# Shaping a minibinder for a Rubrobacter lytic transglycosylase domain

The target, a lytic transglycosylase domain-containing protein from Rubrobacter: MSRKDFLKLGAAGVAGAILFAGAGRALARPRGSSLMEEFRAAARQYNVPVELLMAMGWVNTRWEMPPPHVSEYEPGNLHGTGIYGIMALVQNPSADTLGEASRLTGIPEETLKRDRAANIMGGAALLARARAAKHTPEPTPQARALSAVEGGPAYDAIAGVGGGELYRQQVADALRSGVSATTLAGERLTLPSQAGVL

The starting design, an 85-residue minibinder: MDYEKMSVDELIEVLKETYEEKSGNIAPESLKDLGKAIYKFKSKNELFSRILAESAEAALSRDWTNPEDEKEVLEYFIRLLEKAN

A model of the two together, with the target as the first chain:
Amino acid sequence: MSRKDFLKLGAAGVAGAILFAGAGRALARPRGSSLMEEFRAAARQYNVPVELLMAMGWVNTRWEMPPPHVSEYEPGNLHGTGIYGIMALVQNPSADTLGEASRLTGIPEETLKRDRAANIMGGAALLARARAAKHTPEPTPQARALSAVEGGPAYDAIAGVGGGELYRQQVADALRSGVSATTLAGERLTLPSQAGVL
Amino acid sequence: MDYEKMSVDELIEVLKETYEEKSGNIAPESLKDLGKAIYKFKSKNELFSRILAESAEAALSRDWTNPEDEKEVLEYFIRLLEKAN
Repeated sequence: MSRKDFLKLGAAGVAGAILFAGAGRALARPRGSSLMEEFRAAARQYNVPVELLMAMGWVNTRWEMPPPHVSEYEPGNLHGTGIYGIMALVQNPSADTLGEASRLTGIPEETLKRDRAANIMGGAALLARARAAKHTPEPTPQARALSAVEGGPAYDAIAGVGGGELYRQQVADALRSGVSATTLAGERLTLPSQAGVL
Repeated sequence: MDYEKMSVDELIEVLKETYEEKSGNIAPESLKDLGKAIYKFKSKNELFSRILAESAEAALSRDWTNPEDEKEVLEYFIRLLEKAN
């Protein structure tokens, strides 16, 4: 029995082509928008710092857009599935930031799960709402940006397992140090260091 | 097999064998143990986020009914581990 016979089962052919389209995006991305453009568009739409969205996306998924089946919710699964996309939109019995993002953006939930640009829009909408809800003045613009993470798209899921302050610290660290990386699909992004602002 | 003691390279090879296996599925219990090993490894490794590590455990612990979806998930985590390694 050869390894190549496994690849004939059909599932690898379609899904593999989507995931393995490195520098080419023919199957996974029929439109030409770049990840950087998608961050900028969401930041403009919801008036949130683009650097904060990029830092959150880095901490959440290392700038990847996971296929929805990676974390699809399954009743009885004890490990907290139902976390979707680069902005970690959640839909499980404990939280429904995916549904909240859908209401805020008008984008259908299935689109938010599958489309990277839509997922980022959903995260930006939630972040904007969280920023608007903060009543305690922060001493600096960067402190205001970081405080909104606590109401953002991923925080509730992480706080539920006791990691909320660690998540906020990881976002702050990414902002301070900056990040340069290339995604699995070959997109090079740079989040410049915000050390002069923080 | 004690997946929790495996190196990243060994985990990658097991996942590739699972992906390429043609005539038998890995037993669902074995996939769950592999998912737990990836979760424990990646929750200790700063290259993977905690969210991504929990997603790997959940996905590999799931009872898959669609082999195309299972292969898509395996392939995704193979690629992630290769990039992180």

The site centers on the target's stretch from Asn60 to Thr81, with Thr182 to Leu184 alongside. The binder meets it with helices 3 and 4 and nearby loops. Both chains have an Arg62 and a Glu72, so ownership matters.

Structures and outcomes here are computed rather than measured, with binding judged from predicted complexes. Each candidate is built on the working design, the best one so far, and compared with it.

## Helix 1 and the loop before helix 3

What Tyr19→Phe + Leu47→Ala produces is much weaker predicted binding. The binder's Tyr19 has no stable contact with the target, and its Leu47 only grazes the target's Arg62. The edits remove a hydroxyl and shorten a hydrophobic side chain, and the candidate cannot be placed reliably on the target. Such sparse contacts don't explain the loss.

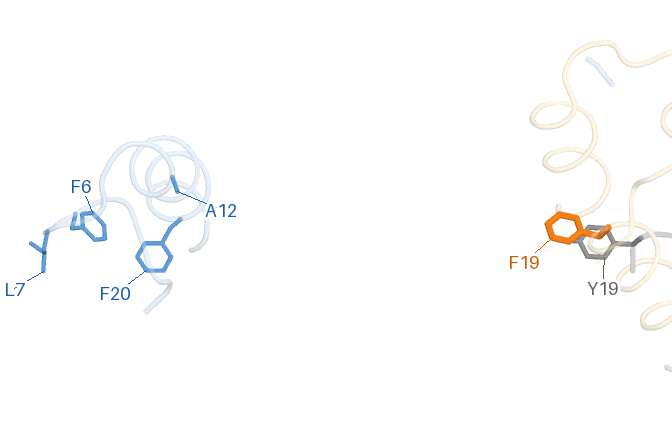
Tyr19→Phe with target Phe6, Leu7, Ala12 and Phe20, showing the old side chain in gray, the new one in orange and the target's residues in blue. The close-ups each come from a single predicted structure, whose polar contacts are dashed; the text counts only contacts that most of the models share.

The binder bearing Glu46→Asn + Ser49→Ala + Glu72→Ala is predicted to underperform the working design badly. In the working design, the backbone of Glu46 hydrogen-bonds to target Arg62, Ser49 hydrogen-bonds to the backbone of target Asn60, and the binder's Glu72 rests against target Pro67. No dependable complex emerges after the edits. Losing the serine hydroxyl is a plausible cause, though the other edits may contribute.

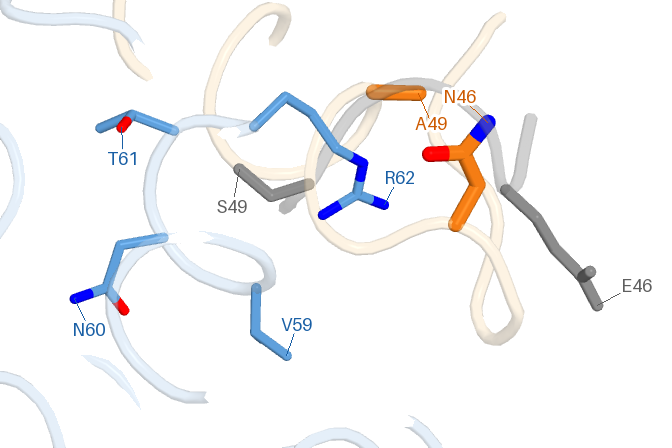
Ser49→Ala and Glu46→Asn, overlaid on the earlier pose, with target Val59, Asn60, Thr61 and Arg62.

Set against the working design, the Tyr19→Val + Glu20→Val variant is far inferior in modelled binding. Neither binder position holds a lasting contact, and the variant's placement is uncertain. Valine's branched side chain suits helices poorly, so the pair may unsettle helix 1.

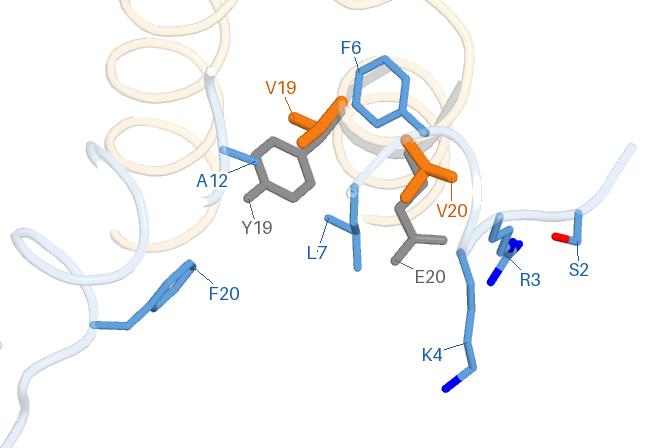
Tyr19→Val and Glu20→Val, overlaid on the earlier pose, with target residues including Arg3, Phe6 and Leu7.

Thr18→Tyr gives weaker predicted binding. It puts a large ring at a helix 1 position that doesn't engage the target, and the docking becomes unreliable. The contacts offer no reason.

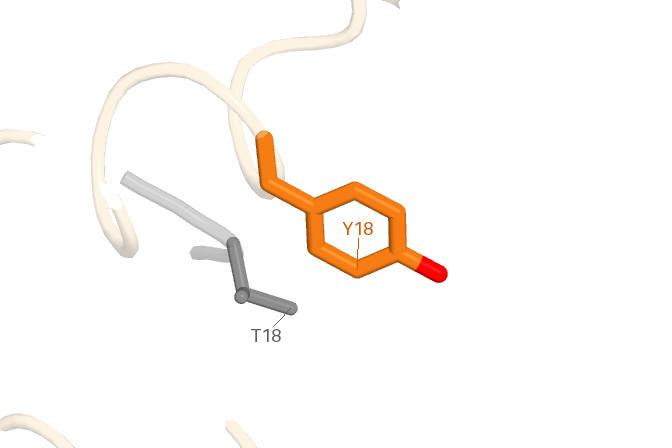
Thr18→Tyr, with no target residue near enough to draw.

## Helix 3 and its flanking loops

The binder with Glu20→Met + Asp63→His is expected to fall short of the working design. Its Glu20 has no regular partner, and its Asp63, in the loop after helix 3, only brushes target Glu74. Both edits remove a negative charge, but why the model no longer settles on a binding mode is unclear.

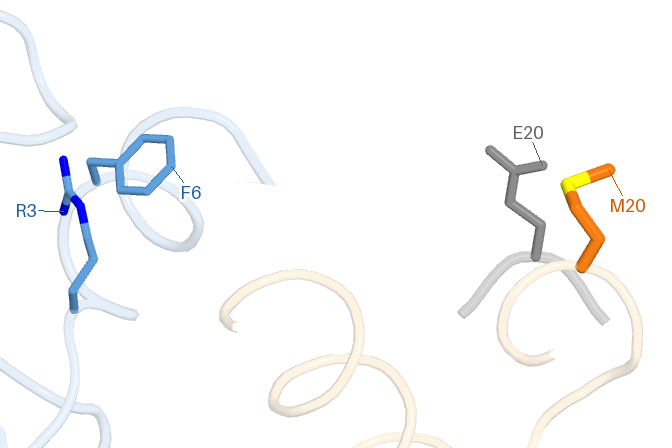
Glu20→Met with target Arg3 and Phe6.

Modelled binding for Glu21→Ala + Arg50→Ala + Ala58→Met is far inferior. Of these binder residues, Glu21 has no stable contact and Arg50 skims target Val161. Ala58 is more involved, lying against target Thr81 and hydrogen-bonding to target Asn77 through its backbone. Methionine may be too bulky there, but with combined edits and no trustworthy pose, that is a guess.

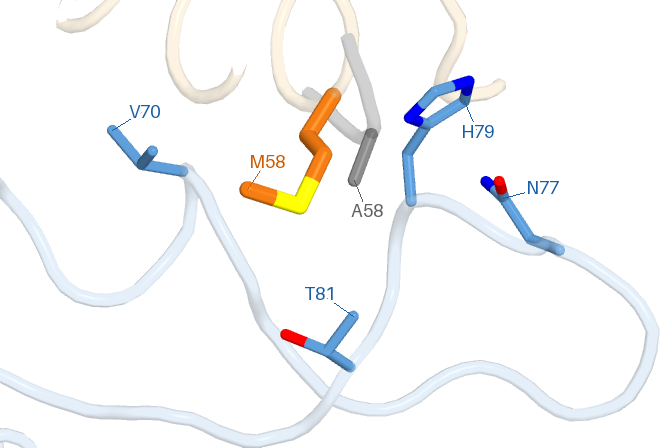
Ala58→Met with target Val70, Asn77, His79 and Thr81.

Leu47→Asn on its own weakens predicted binding. A small polar side chain replaces the binder leucine that grazes target Arg62, and the complex becomes ill-defined. That light contact hardly accounts for the result.

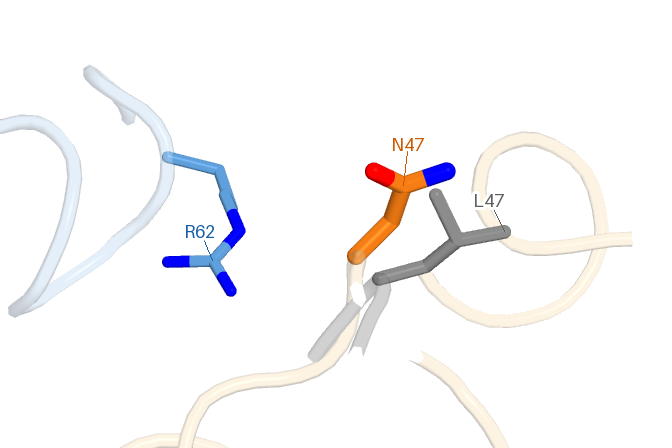
Leu47→Asn, overlaid on the earlier pose, with target Arg62.

The binder carrying Ala59→Leu + Arg62→Lys is predicted to trail the working design. Its Ala59 sits against target Val70. Its Arg62 hydrogen-bonds to the backbones of target His69 and Glu72, and forms a salt bridge with that glutamate. The candidate has no convincing placement. Leucine may crowd the valine, or lysine may be unable to reproduce arginine's bonds.

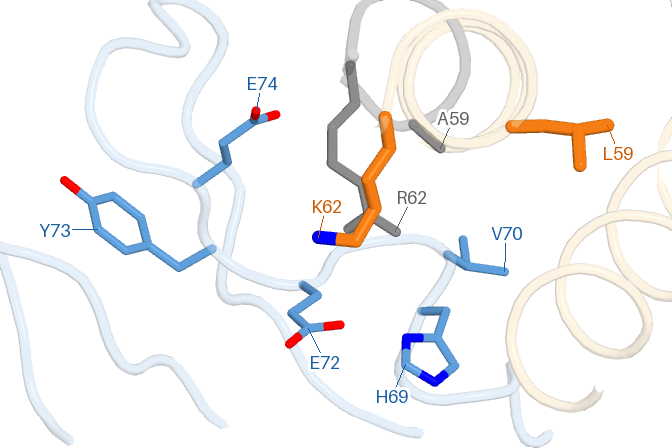
Arg62→Lys and Ala59→Leu, overlaid on the earlier pose, with target residues including His69, Val70, Glu72 and Glu74.

## Helices 2 to 4 and the target's central loop

The Leu47→Asn + Arg50→Glu + Tyr76→Trp variant proves superior in modelled binding and becomes the working design. The pose shifts. Binder Asn47 lightly touches target Trp58 and Arg62, while Glu50 has no stable contact. On helix 4, Trp76 keeps the tyrosine's contacts with target Pro66, Pro67 and Val70, and also reaches Glu64.

Prolines offer good surfaces for aromatic rings, and tryptophan's broader ring could cover more of this patch. That makes it the likeliest contributor, especially since Leu47→Asn alone was unfavorable, but no candidate isolates it.

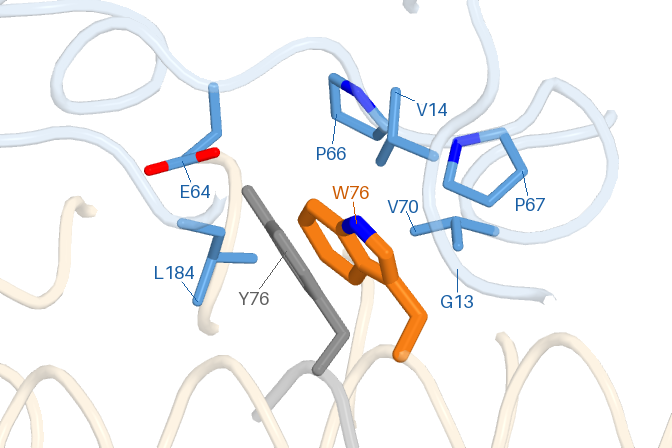
Tyr76→Trp with target residues including Glu64, Pro66, Pro67, Val70 and Leu184.

What Lys42→Met produces is much tighter predicted binding, and it is carried forward. Neither side chain at this helix 2 position contacts the target consistently, yet the pose moves. The backbone of binder Phe48 gains a hydrogen bond to target Arg62, while binder Ser49 stops leaning on that arginine. The binder's own Arg62 loses its bond to the backbone of target Glu72.

These trades don't explain so large a gain. Methionine may act indirectly, perhaps by settling the binder's fold near the following loop.

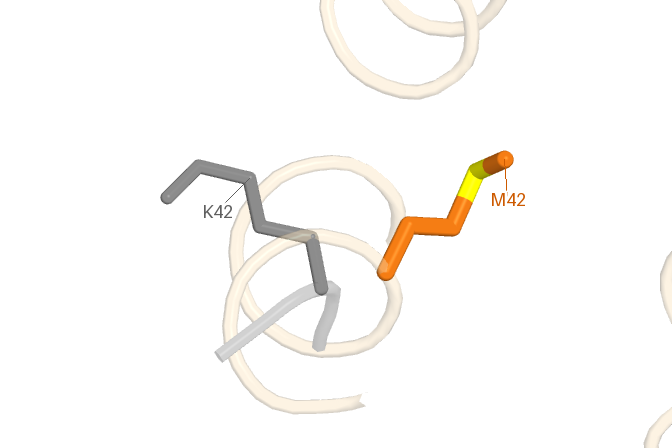
Lys42→Met, with the old binder overlaid on the new pose and no target residue near enough to draw.

The binder bearing Glu57→Lys + Glu70→Met is predicted to outperform the working design, and takes its place. Its Glu57 hydrogen-bonded to target His79 at the start but has since lost steady contact, whereas Lys57 lies against that ring. Binder position 70 has no lasting contact either way.

As the pose adjusts, binder Ser49 returns to target Arg62 and Trp76 picks up target Met65. The Phe48 hydrogen bond disappears, as does binder Phe77's contact with target Val70. The gain could come from either edit, or from shedding negative charge.

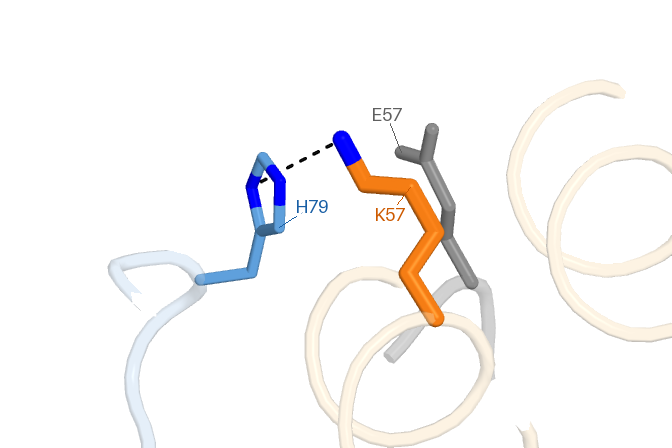
Glu57→Lys with target His79.

## The rim around target His79

Against the working design, the Glu54→Tyr variant is essentially indistinguishable in modelled binding, and is not kept. The binder's glutamate only skims target His79, while tyrosine makes fuller contact. The pose shifts and binder Phe77 regains target Val70. Extra contact at this rim apparently adds little.

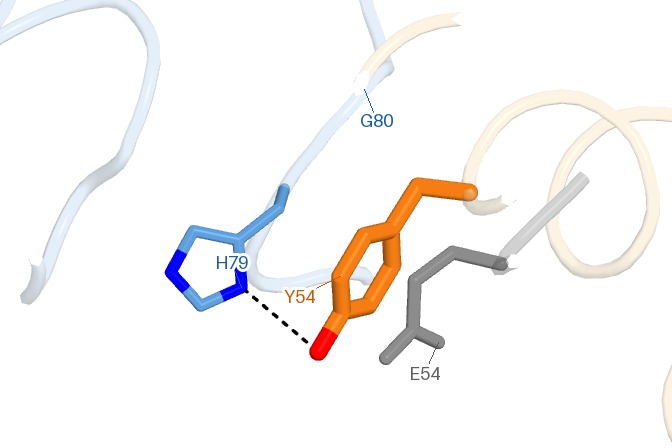
Glu54→Tyr with target His79 and Gly80.

## The polar anchors and the end of helix 4

Ser49→Leu + Leu80→Glu + Lys83→Arg gives much weaker predicted binding, leaving no credible complex to inspect. Leucine cannot make the side-chain hydrogen bond that binder Ser49 can offer the backbone of target Asn60. Glutamate puts a charge where binder Leu80 meets hydrophobic target Leu184. Arginine reshapes binder Lys83, which bonds to the backbone of target Thr182 and lies along Thr183 and Leu184. Any of these could matter, although both candidates that replace Ser49 fare very poorly.

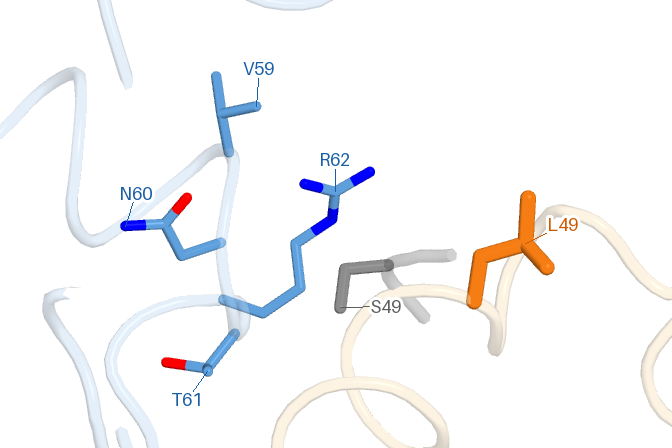
Ser49→Leu, overlaid on the earlier pose, with target Val59, Asn60, Thr61 and Arg62.

The binder with Arg62→Lys alone is expected to underperform the working design. Its arginine hydrogen-bonds to the backbone of target His69 and forms a salt bridge with target Glu72. Lysine gives up both and pairs with target Glu74 instead. In the shifted pose, binder Trp76 loses target Met65 and Val70, while binder Ile51 and Phe77 gain target Ile83 and Val70, respectively.

Positive charge alone seems insufficient. Arginine's flat, branched tip can bond in several directions at once, which may also help explain the earlier Ala59→Leu + Arg62→Lys result.

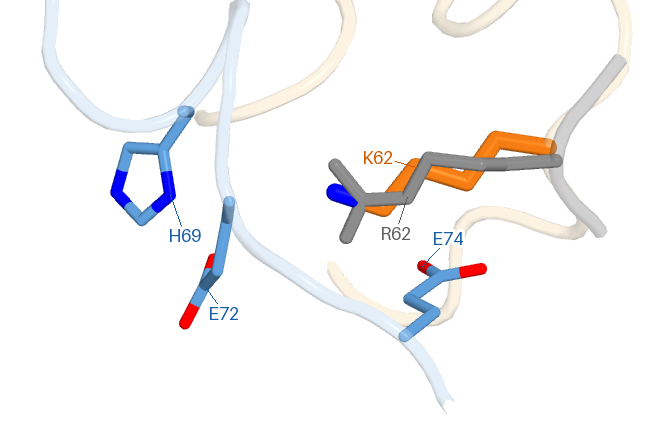
Arg62→Lys, with the old binder overlaid on the new pose, beside target His69, Glu72 and Glu74.

## Helix 3 at position 57

Modelled binding for Lys57→Gly is about level with the working design, which stays in place. Glycine hardly reaches target His79, but binder Tyr39 now meets that ring. Binder Arg62 recovers its bond to the backbone of target Glu72, and Phe77 returns to target Val70. These contacts may compensate, or the lysine's contact may never have mattered much.

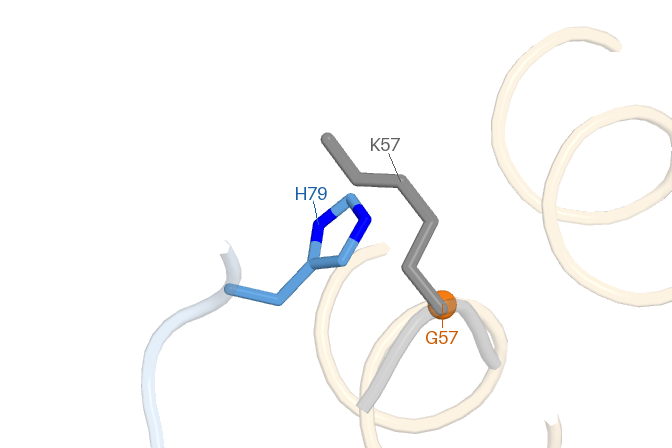
Lys57→Gly, with the old binder overlaid on the new pose, beside target His79.

## What this target wants

The best design carries Lys42→Met + Leu47→Asn + Arg50→Glu + Glu57→Lys + Glu70→Met + Tyr76→Trp. It has a confidently modelled interface and is predicted to bind far better than the start.

Its sequence: MDYEKMSVDELIEVLKETYEEKSGNIAPESLKDLGKAIYKFMSKNENFSEILAESAKAALSRDWTNPEDMKEVLEWFIRLLEKAN

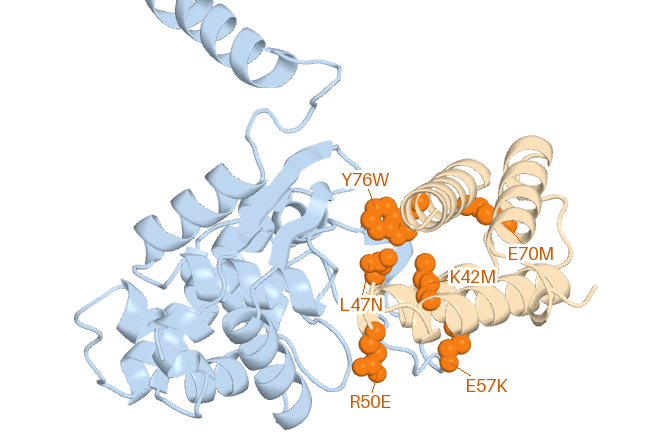
The final complex, with the target in pale blue, the binder in pale orange and side chains changed from the start as orange spheres.

The predictions favor a broad aromatic at binder position 76, where tryptophan spans target Glu64 to Pro67, Val70 and Leu184. Around it, binder Ala59 and Val73 meet target Val70, Trp64 and Asp69 meet target His69, and Leu80 covers target Leu184.

They also favor precise polar anchors on the binder: arginine at 62 for target His69 and Glu72, and, less certainly, serine at 49 and lysine at 83 for the backbones of target Asn60 and Thr182. Methionine at binder position 42 brings the largest predicted gain without steady target contact, while positions 54 and 57 look tolerant.

The clearest interface edit to avoid is lysine at binder position 62. Bulk at 58 or 59, charge at 80 and replacement of Ser49 are suspect, though tested only in combinations. Helix 1 also deserves care, since every candidate that alters it is predicted to bind worse.